The target is a DUF2147 domain-containing protein from Bacteroidota.

Target sequence: MKKIALTLLMAAMCSFYVTAQSSITGIWNTEDDNTDIEIYQDNDVLMGKVHSSDNEKVKLGSLILKDLKESDEVYKGKIYATKRKEWYDVEITPKGDKLDLKIDAGLVSKSLTWNKVNK

Starting antibody Fv, numbered sequentially along each chain: VH: QVQLVQSGAEVKKPGASVKVSCKASGYTFTEYLIHWVRQAPGQGLEWMGTINPKSGIKNYAQKFQGRVSMTRDTSTSTVYMELSSLRYEDTAVYYCARTTVKWLGSLFLGYTIYLEYWGQGTLVTVSS VL: QSVLTQPASVSGSPGQSITISCTGTSSDVGDGYPVSWYQQHPGKAPKLMIYEVSKRPSGVSSRFSGSKSGNTASLTISGLQAEDEADYYCFSLLNINSAVFGGGTKLTVL

Structure prediction before any mutation:
Amino acid sequence: MKKIALTLLMAAMCSFYVTAQSSITGIWNTEDDNTDIEIYQDNDVLMGKVHSSDNEKVKLGSLILKDLKESDEVYKGKIYATKRKEWYDVEITPKGDKLDLKIDAGLVSKSLTWNKVNK
Amino acid sequence: QVQLVQSGAEVKKPGASVKVSCKASGYTFTEYLIHWVRQAPGQGLEWMGTINPKSGIKNYAQKFQGRVSMTRDTSTSTVYMELSSLRYEDTAVYYCARTTVKWLGSLFLGYTIYLEYWGQGTLVTVSS
Amino acid sequence: QSVLTQPASVSGSPGQSITISCTGTSSDVGDGYPVSWYQQHPGKAPKLMIYEVSKRPSGVSSRFSGSKSGNTASLTISGLQAEDEADYYCFSLLNINSAVFGGGTKLTVL
Repeated sequence: MKKIALTLLMAAMCSFYVTAQSSITGIWNTEDDNTDIEIYQDNDVLMGKVHSSDNEKVKLGSLILKDLKESDEVYKGKIYATKRKEWYDVEITPKGDKLDLKIDAGLVSKSLTWNKVNK
Repeated sequence: QVQLVQSGAEVKKPGASVKVSCKASGYTFTEYLIHWVRQAPGQGLEWMGTINPKSGIKNYAQKFQGRVSMTRDTSTSTVYMELSSLRYEDTAVYYCARTTVKWLGSLFLGYTIYLEYWGQGTLVTVSS
Repeated sequence: QSVLTQPASVSGSPGQSITISCTGTSSDVGDGYPVSWYQQHPGKAPKLMIYEVSKRPSGVSSRFSGSKSGNTASLTISGLQAEDEADYYCFSLLNINSAVFGGGTKLTVL
């Protein structure tokens, strides 16, 4: 706060403390049980939680994605595998109104696509 | 027509190494994991480890860490298991098995495996 | 280290039903780590009998069924026949990096 005012007067002030709208924030449909995931900013990382689901057993607000960080237009972090009760590595590539997810469980991997919720 | 054909029986001395091969046919070699399982005479099945033929990534059972090496040759659709510093208790039939990976359920990802196809087994005898 | 515990032996008469248990030392047996079952006759490679707790591969008799309750998976063989005499193993992934067989159960048909 003490030196922020001076920095804000410089040519790069818009990038300073900006809560950047990441290309992957928002509500995304996974198709499974019509479950929507909200990807949101939490400090310097992105997180993902259950926003809604047609499955009454799915707990709203449950953390599904964590510690997503951008590098060269790809987001890397963890995704929760509930049947295994484990966090796997995930790489998320935004493709317009879709997210391509590559999940890496070491010996095996899986690719998924999530769709933007338009509302 | 999935087949896993293993190399022939071996007799080795303590302290030596053995390399068993497993040639796969009848499917796309790189799309399925290969496990190695052994069985000492009169004993149960013992999982040794797994290799992904596409990536070459391996997981070994803790008991065999430092003594086992699993490799593959995609040009010949063959996996190899090498066990070094052989002991008398390493006398066993060694099997390769192809796993089917099943991704379980919904968005909340997980997977399981099961050993659907097995090689004929390779007897390795460690004796002086 | 995690283990899958099976009885060392079970027996039954032709026509009866028998059940072989497979109990995990963790709470995850069959929950996030579905069990598979293998039959092995002497001198032969194991054969997959049950996968994903209760599913049968093509060519496996409907006399073989699988189930689970809590930390225990079960293989049930109904209408017991002489050729069912074999060793039976349960198998599971324990986590992303490890798998284990049960100790095996010798089934005797009297």

All structures, and all gains, losses and ties described here, are computed rather than measured.

## Candidate 1

Heavy-chain L107→F replaces a CDR-H3 leucine that contacts target T30, D32 and T35. The mutation is predicted to be neutral. The ring leaves T30 and reaches target I37, V50, V58, I64 and T82, but heavy-chain Y111 loses its backbone hydrogen bond to target R84, possibly offsetting the gain.

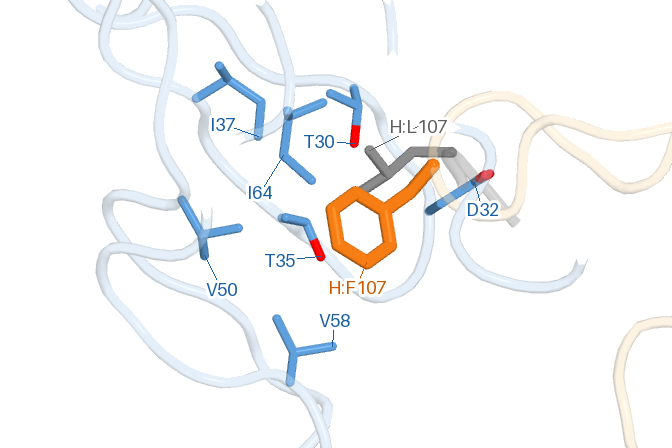
Heavy-chain L107→F near target D32, T35 and I37, with the old side chain gray, the new one orange and target residues blue. Each close-up shows one of several predicted models, with close polar atoms joined by dashes; the description keeps to bonds found in a majority of the models.

## Candidate 2

Heavy-chain N52→I (CDR-H2) and G110→Q (CDR-H3) replace an asparagine hydrogen-bonded to the target L107 backbone and a glycine grazing target A81 and R84. The pair ranks worse. Q110 meets target K83, but isoleucine cannot make the asparagine's bond, a plausible though unisolated cause.

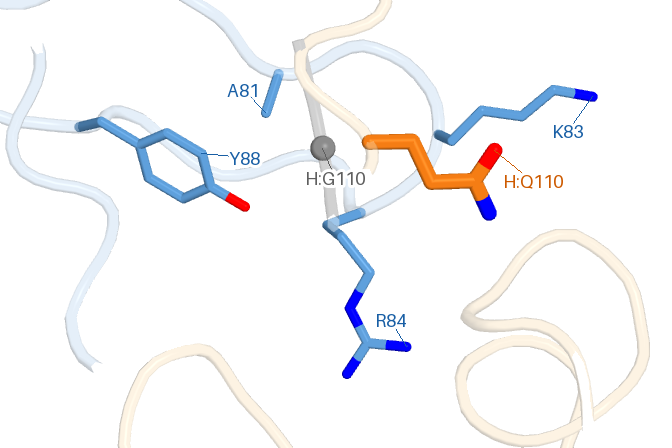
Heavy-chain G110→Q near target A81, K83 and R84.

## Candidate 3

Light-chain I96→S shortens a CDR-L3 side chain resting on target Y88 and A105. Predicted affinity holds about level. Serine makes no lasting contact, while heavy-chain Y111 picks up A105 and may compensate.

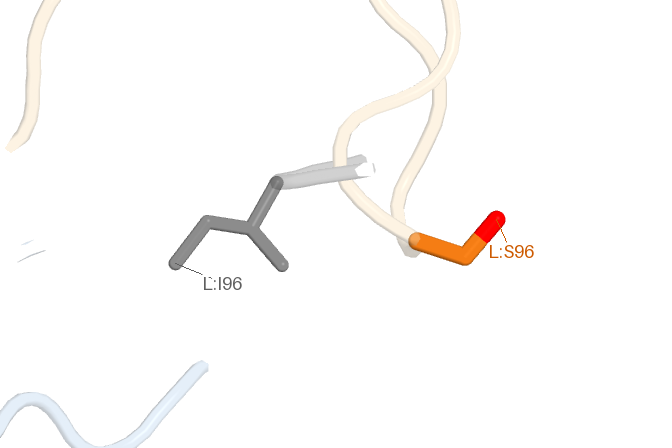
Light-chain I96→S, with no target residue close enough to draw.

## Candidate 4

Heavy-chain S106→N (CDR-H3) alters a contact with target D32, and light-chain G32→E (CDR-L1) a marginal one with target K83 and R84. The candidate ranks about the same. N106 hydrogen-bonds to target T30, E31, D32 and W114, and light-chain E32 meets K83. These additions leave the tie unexplained.

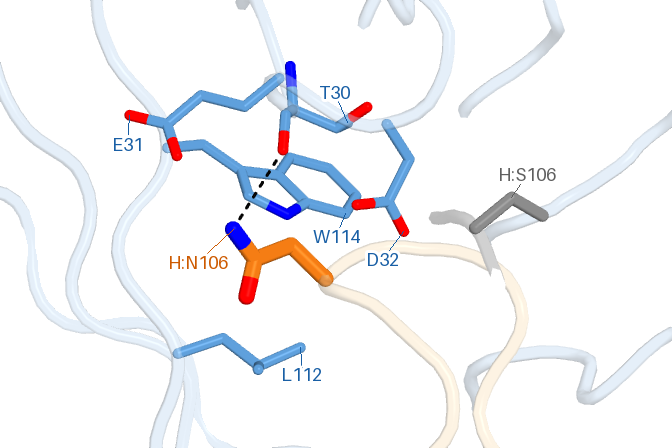
Heavy-chain S106→N near target T30, E31, D32 and W114.

## Candidate 5

Heavy-chain L107→F, at the contact with target T30, D32 and T35, is paired with light-chain L93→E, a CDR-L3 position skimming target R84. The combination is predicted to be neutral. F107 again reaches target V50 and V58, and E93 forms a salt bridge with R84, which may only repay the cost of desolvating the charges.

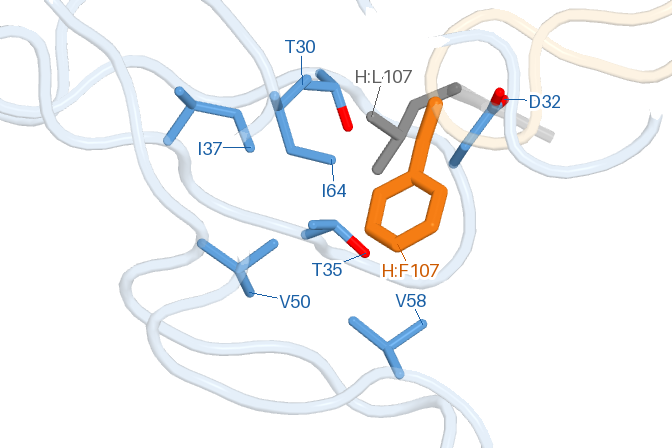
Heavy-chain L107→F near target T35, V50 and V58.

## Candidate 6

Heavy-chain F108→P and Y114→W both lie in CDR-H3. F108 sits against target V58, I64 and T82, while Y114 has no persistent contact. Predicted affinity rises, and this candidate becomes the template. P108 only brushes target Y80, A81 and T82, W114 stays clear, and heavy-chain L107 loses its backbone bond to target D32. Contacts do not explain the gain; either mutation might favor a better loop shape.

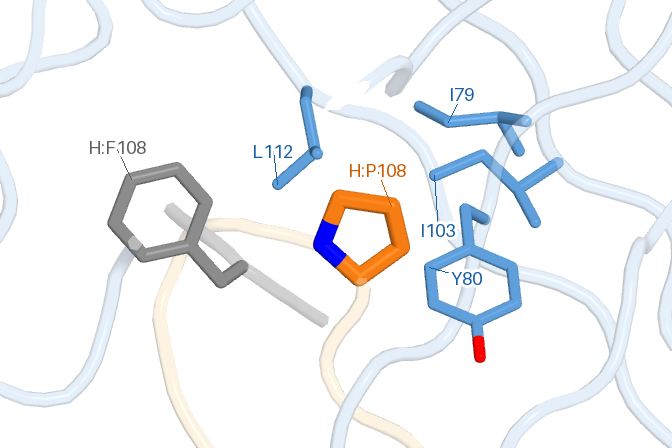
Heavy-chain F108→P near target I79, Y80, I103 and L112.

## Candidate 7

Heavy-chain W103→Q removes a CDR-H3 ring lying along target V108, S109 and K110. Light-chain D31→Q (CDR-L1) neutralizes an aspartate that, in this template, is salt-bridged to target K57. The candidate ranks far worse. No reliable complex emerges, and the loss of aromatic surface, charge pairing or both could be responsible.

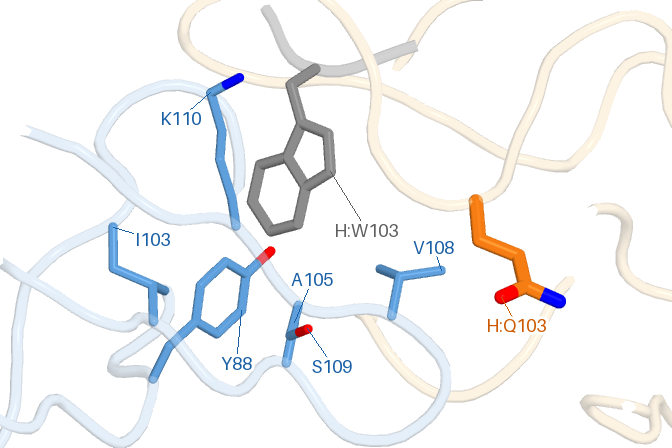
Heavy-chain W103→Q near target V108, S109 and K110.

## Candidate 8

Heavy-chain S106→R and Y111→R put arginines into CDR-H3. S106 bonds through its backbone to target D32; Y111 does so to target R84 and contacts Y88, A105 and V108. Predicted affinity falls sharply, and the binding mode becomes uncertain. Long cationic side chains may suit neither the serine's small site nor the tyrosine's largely nonpolar one.

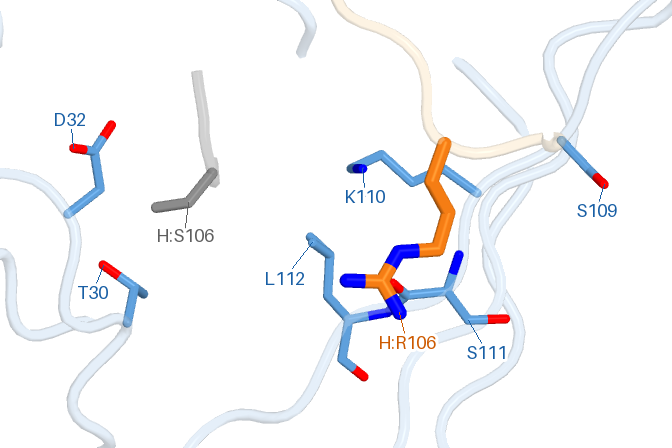
Heavy-chain S106→R near target T30, D32 and K110.

## Candidate 9

Heavy-chain T50→L (CDR-H2) enlarges a residue touching target L107. Light-chain I96→W enlarges one that contacts target Y88 and bonds through its backbone to target E86. The pair is predicted to be deleterious. L50 keeps its partner, and W96 meets target R84, E86 and A105. However, heavy-chain N59 loses target L107 and light-chain L93 loses R84, suggesting that the added bulk displaces neighbors.

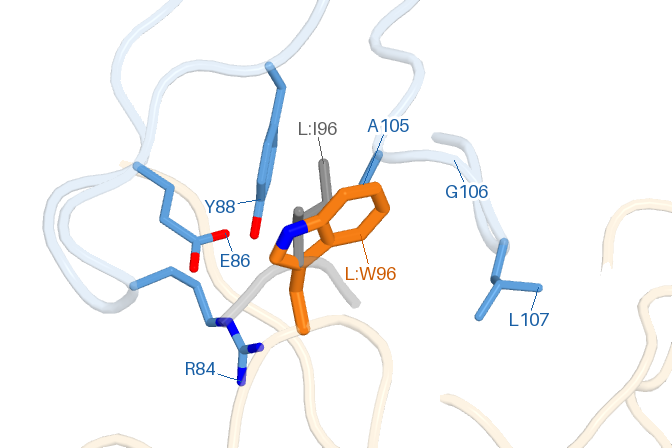
Light-chain I96→W near target R84, E86, Y88 and A105.

## Candidate 10

Heavy-chain L33→K changes a CDR-H1 leucine nestled against target L107 and V108. This variant is predicted to bind far more weakly, and it cannot be placed dependably on the target. Burying a charge against aliphatic side chains is the likely penalty.

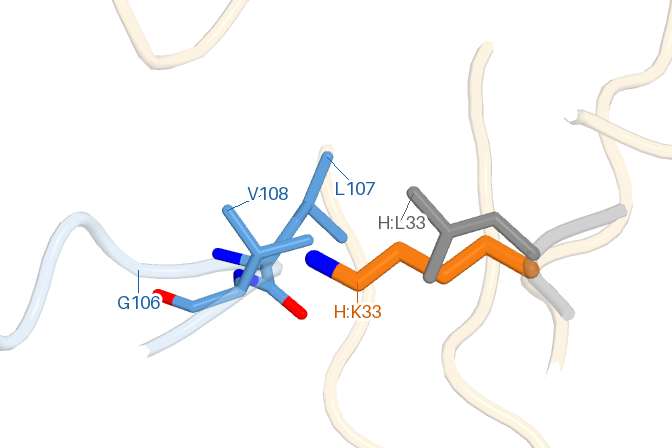
Heavy-chain L33→K near target G106, L107 and V108.

## Candidate 11

Heavy-chain I57→V (CDR-H2) and light-chain N95→T (CDR-L3) alter residues that lightly touch target G106 and L107, and target E86, respectively. The ranking is essentially unchanged. V57 settles against target L107 and T95 stays peripheral, consistent with conservative mutations at the interface rim.

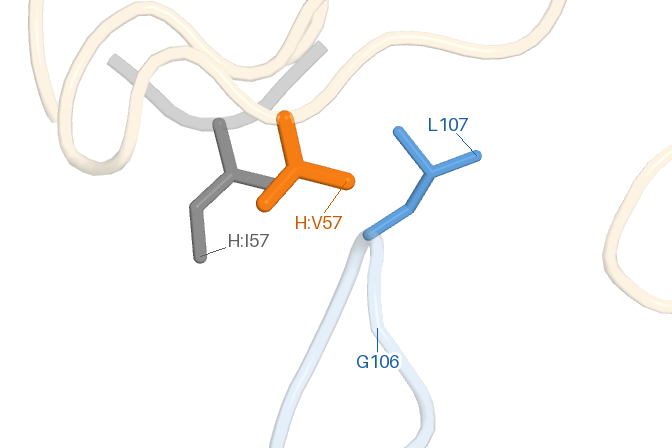
Heavy-chain I57→V near target G106 and L107.

## Candidate 12

Heavy-chain V101→T and L104→I modify CDR-H3 residues that contact target V108 and K83, respectively. The candidate is predicted to bind worse. T101 loses its partner, I104 hardly reaches K83, and light-chain L93 leaves target R84. Added polarity at 101 or altered branching at 104 may loosen the fit.

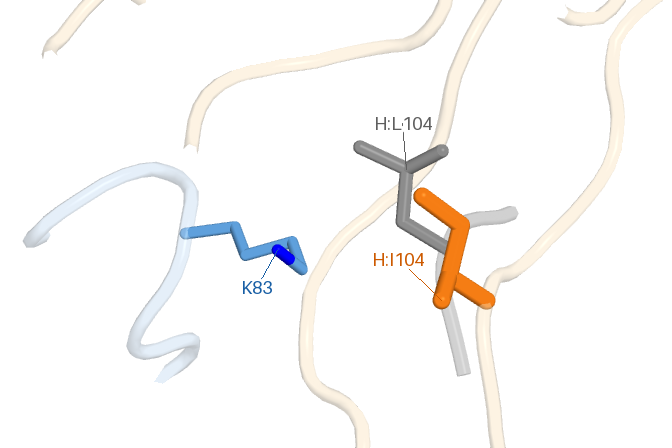
Heavy-chain L104→I beside target K83.

## Candidate 13

Light-chain I96→S and A99→S both fall in CDR-L3. I96 contacts target Y88 and bonds through its backbone to target E86, whereas A99 has no regular partner. The pair is predicted to be beneficial and is carried forward. S96 keeps Y88 and hydrogen-bonds to E86, while S99 stays off the target. A small hydroxyl plausibly suits the carboxylate, but I96→S alone was neutral in the starting design, so S99 or the changed template may matter.

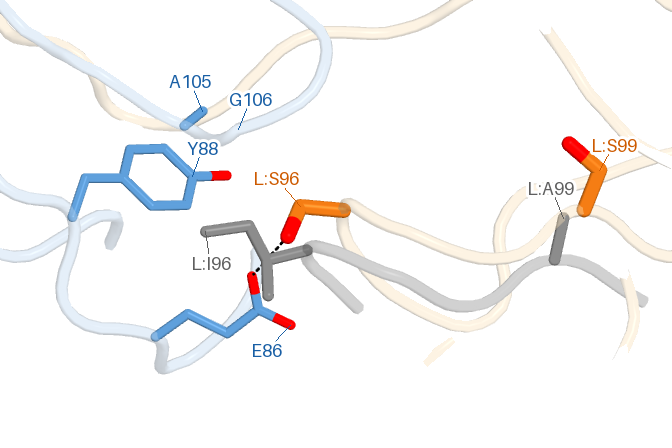
Light-chain I96→S and A99→S, shown with target E86, Y88 and A105.

## Candidate 14

Heavy-chain S106→D adds a charge to a residue whose backbone bonds to target D32. Predicted affinity is little changed. The bond survives, and heavy-chain Y111 gains a backbone bond to target R84, perhaps balancing repulsion between D106 and target E31.

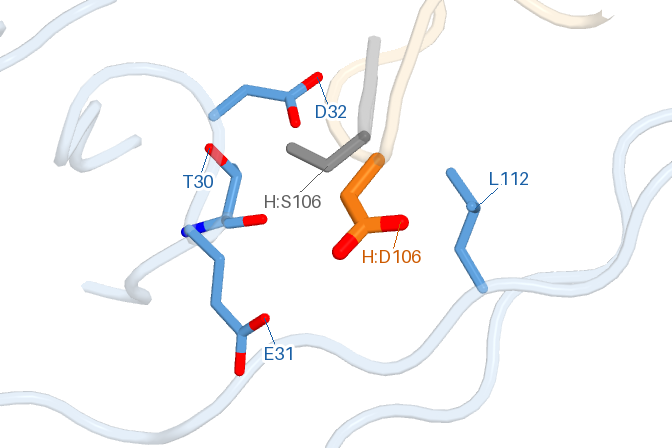
Heavy-chain S106→D near target T30, E31 and D32.

## Candidate 15

Light-chain G30→P replaces a CDR-L1 glycine with no sustained target contact. The variant is predicted to bind more tightly and becomes the template. Proline rests against target K85 and probably also stiffens the loop.

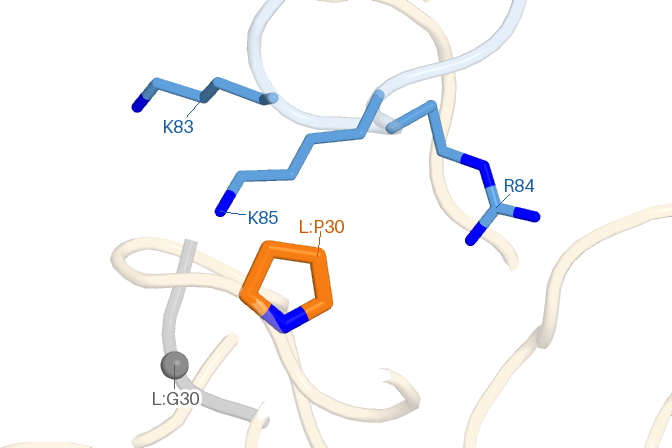
Light-chain G30→P near target K83, R84 and K85.

## Candidate 16

Heavy-chain I57→V trims a residue now contacting target L107. Heavy-chain L107→F replaces a leucine against target T30, T35 and I37, with a backbone bond to D32. The combination ranks worse. V57 keeps its contact, while F107 trades T30 and I37 for target V58 and I64. Both mutations appeared in neutral candidates earlier, so the penalty may depend on their pairing or on this template.

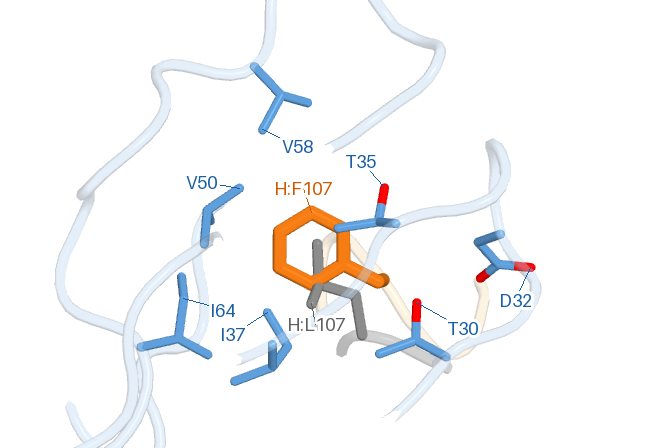
Heavy-chain L107→F near target T30, I37, V58 and I64.

## Candidate 17

Heavy-chain S106→D is applied to a template in which the serine hydrogen-bonds to target T30, D32 and W114. Predicted affinity drops steeply. D106 holds no stable contact, and heavy-chain L107 loses its backbone bond to D32. A carboxylate tolerated in candidate 14 seems incompatible with this closer network beside acidic residues.

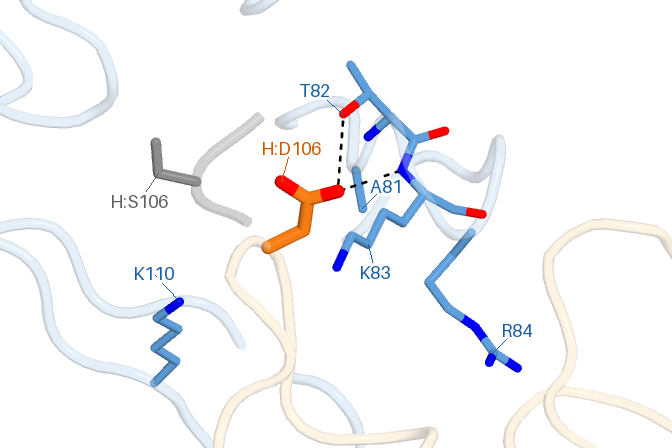
Heavy-chain S106→D, overlaid on the new pose with target T82, K83, R84 and K110.

## What the predictions favor

The best design is candidate 15, which ranks far better than the start and has a confidently modelled interface. It carries heavy-chain F108→P and Y114→W, and light-chain G30→P, I96→S and A99→S.

Its sequence: VH: QVQLVQSGAEVKKPGASVKVSCKASGYTFTEYLIHWVRQAPGQGLEWMGTINPKSGIKNYAQKFQGRVSMTRDTSTSTVYMELSSLRYEDTAVYYCARTTVKWLGSLPLGYTIWLEYWGQGTLVTVSS VL: QSVLTQPASVSGSPGQSITISCTGTSSDVPDGYPVSWYQQHPGKAPKLMIYEVSKRPSGVSSRFSGSKSGNTASLTISGLQAEDEADYYCFSLLNSNSSVFGGGTKLTVL

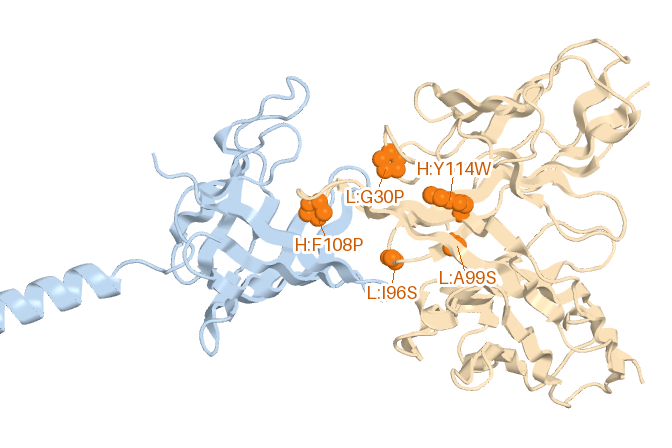
The complete complex, with the target pale blue, the binder pale orange and mutated side chains as orange spheres.

The predictions favor nonpolar cover for target L107 and V108, supplied by heavy-chain L33, I57, V101 and the aromatic W103 and Y111, with T50 alongside and N52 bonding to the target backbone. Near target T30 and D32, they favor a small, uncharged hydrogen-bonding residue at heavy-chain 106, followed by leucine. Heavy-chain P108 ends up against target I79, I103 and L112. Along target K83 to E86, the preferred design relies on backbone hydrogen bonds, light-chain Y33 at R84, a proline at light-chain 30 and a small residue at light-chain 96.

The clearest things to avoid are lysine at heavy-chain 33 and, once its hydrogen-bond network has formed, aspartate at heavy-chain 106. Paired mutations also caution against removing the heavy-chain aromatics at 103 and 111 or the amide at 52, making heavy-chain 101 polar, and adding bulk at heavy-chain 50 and light-chain 96. Extra contacts alone often bring no predicted benefit.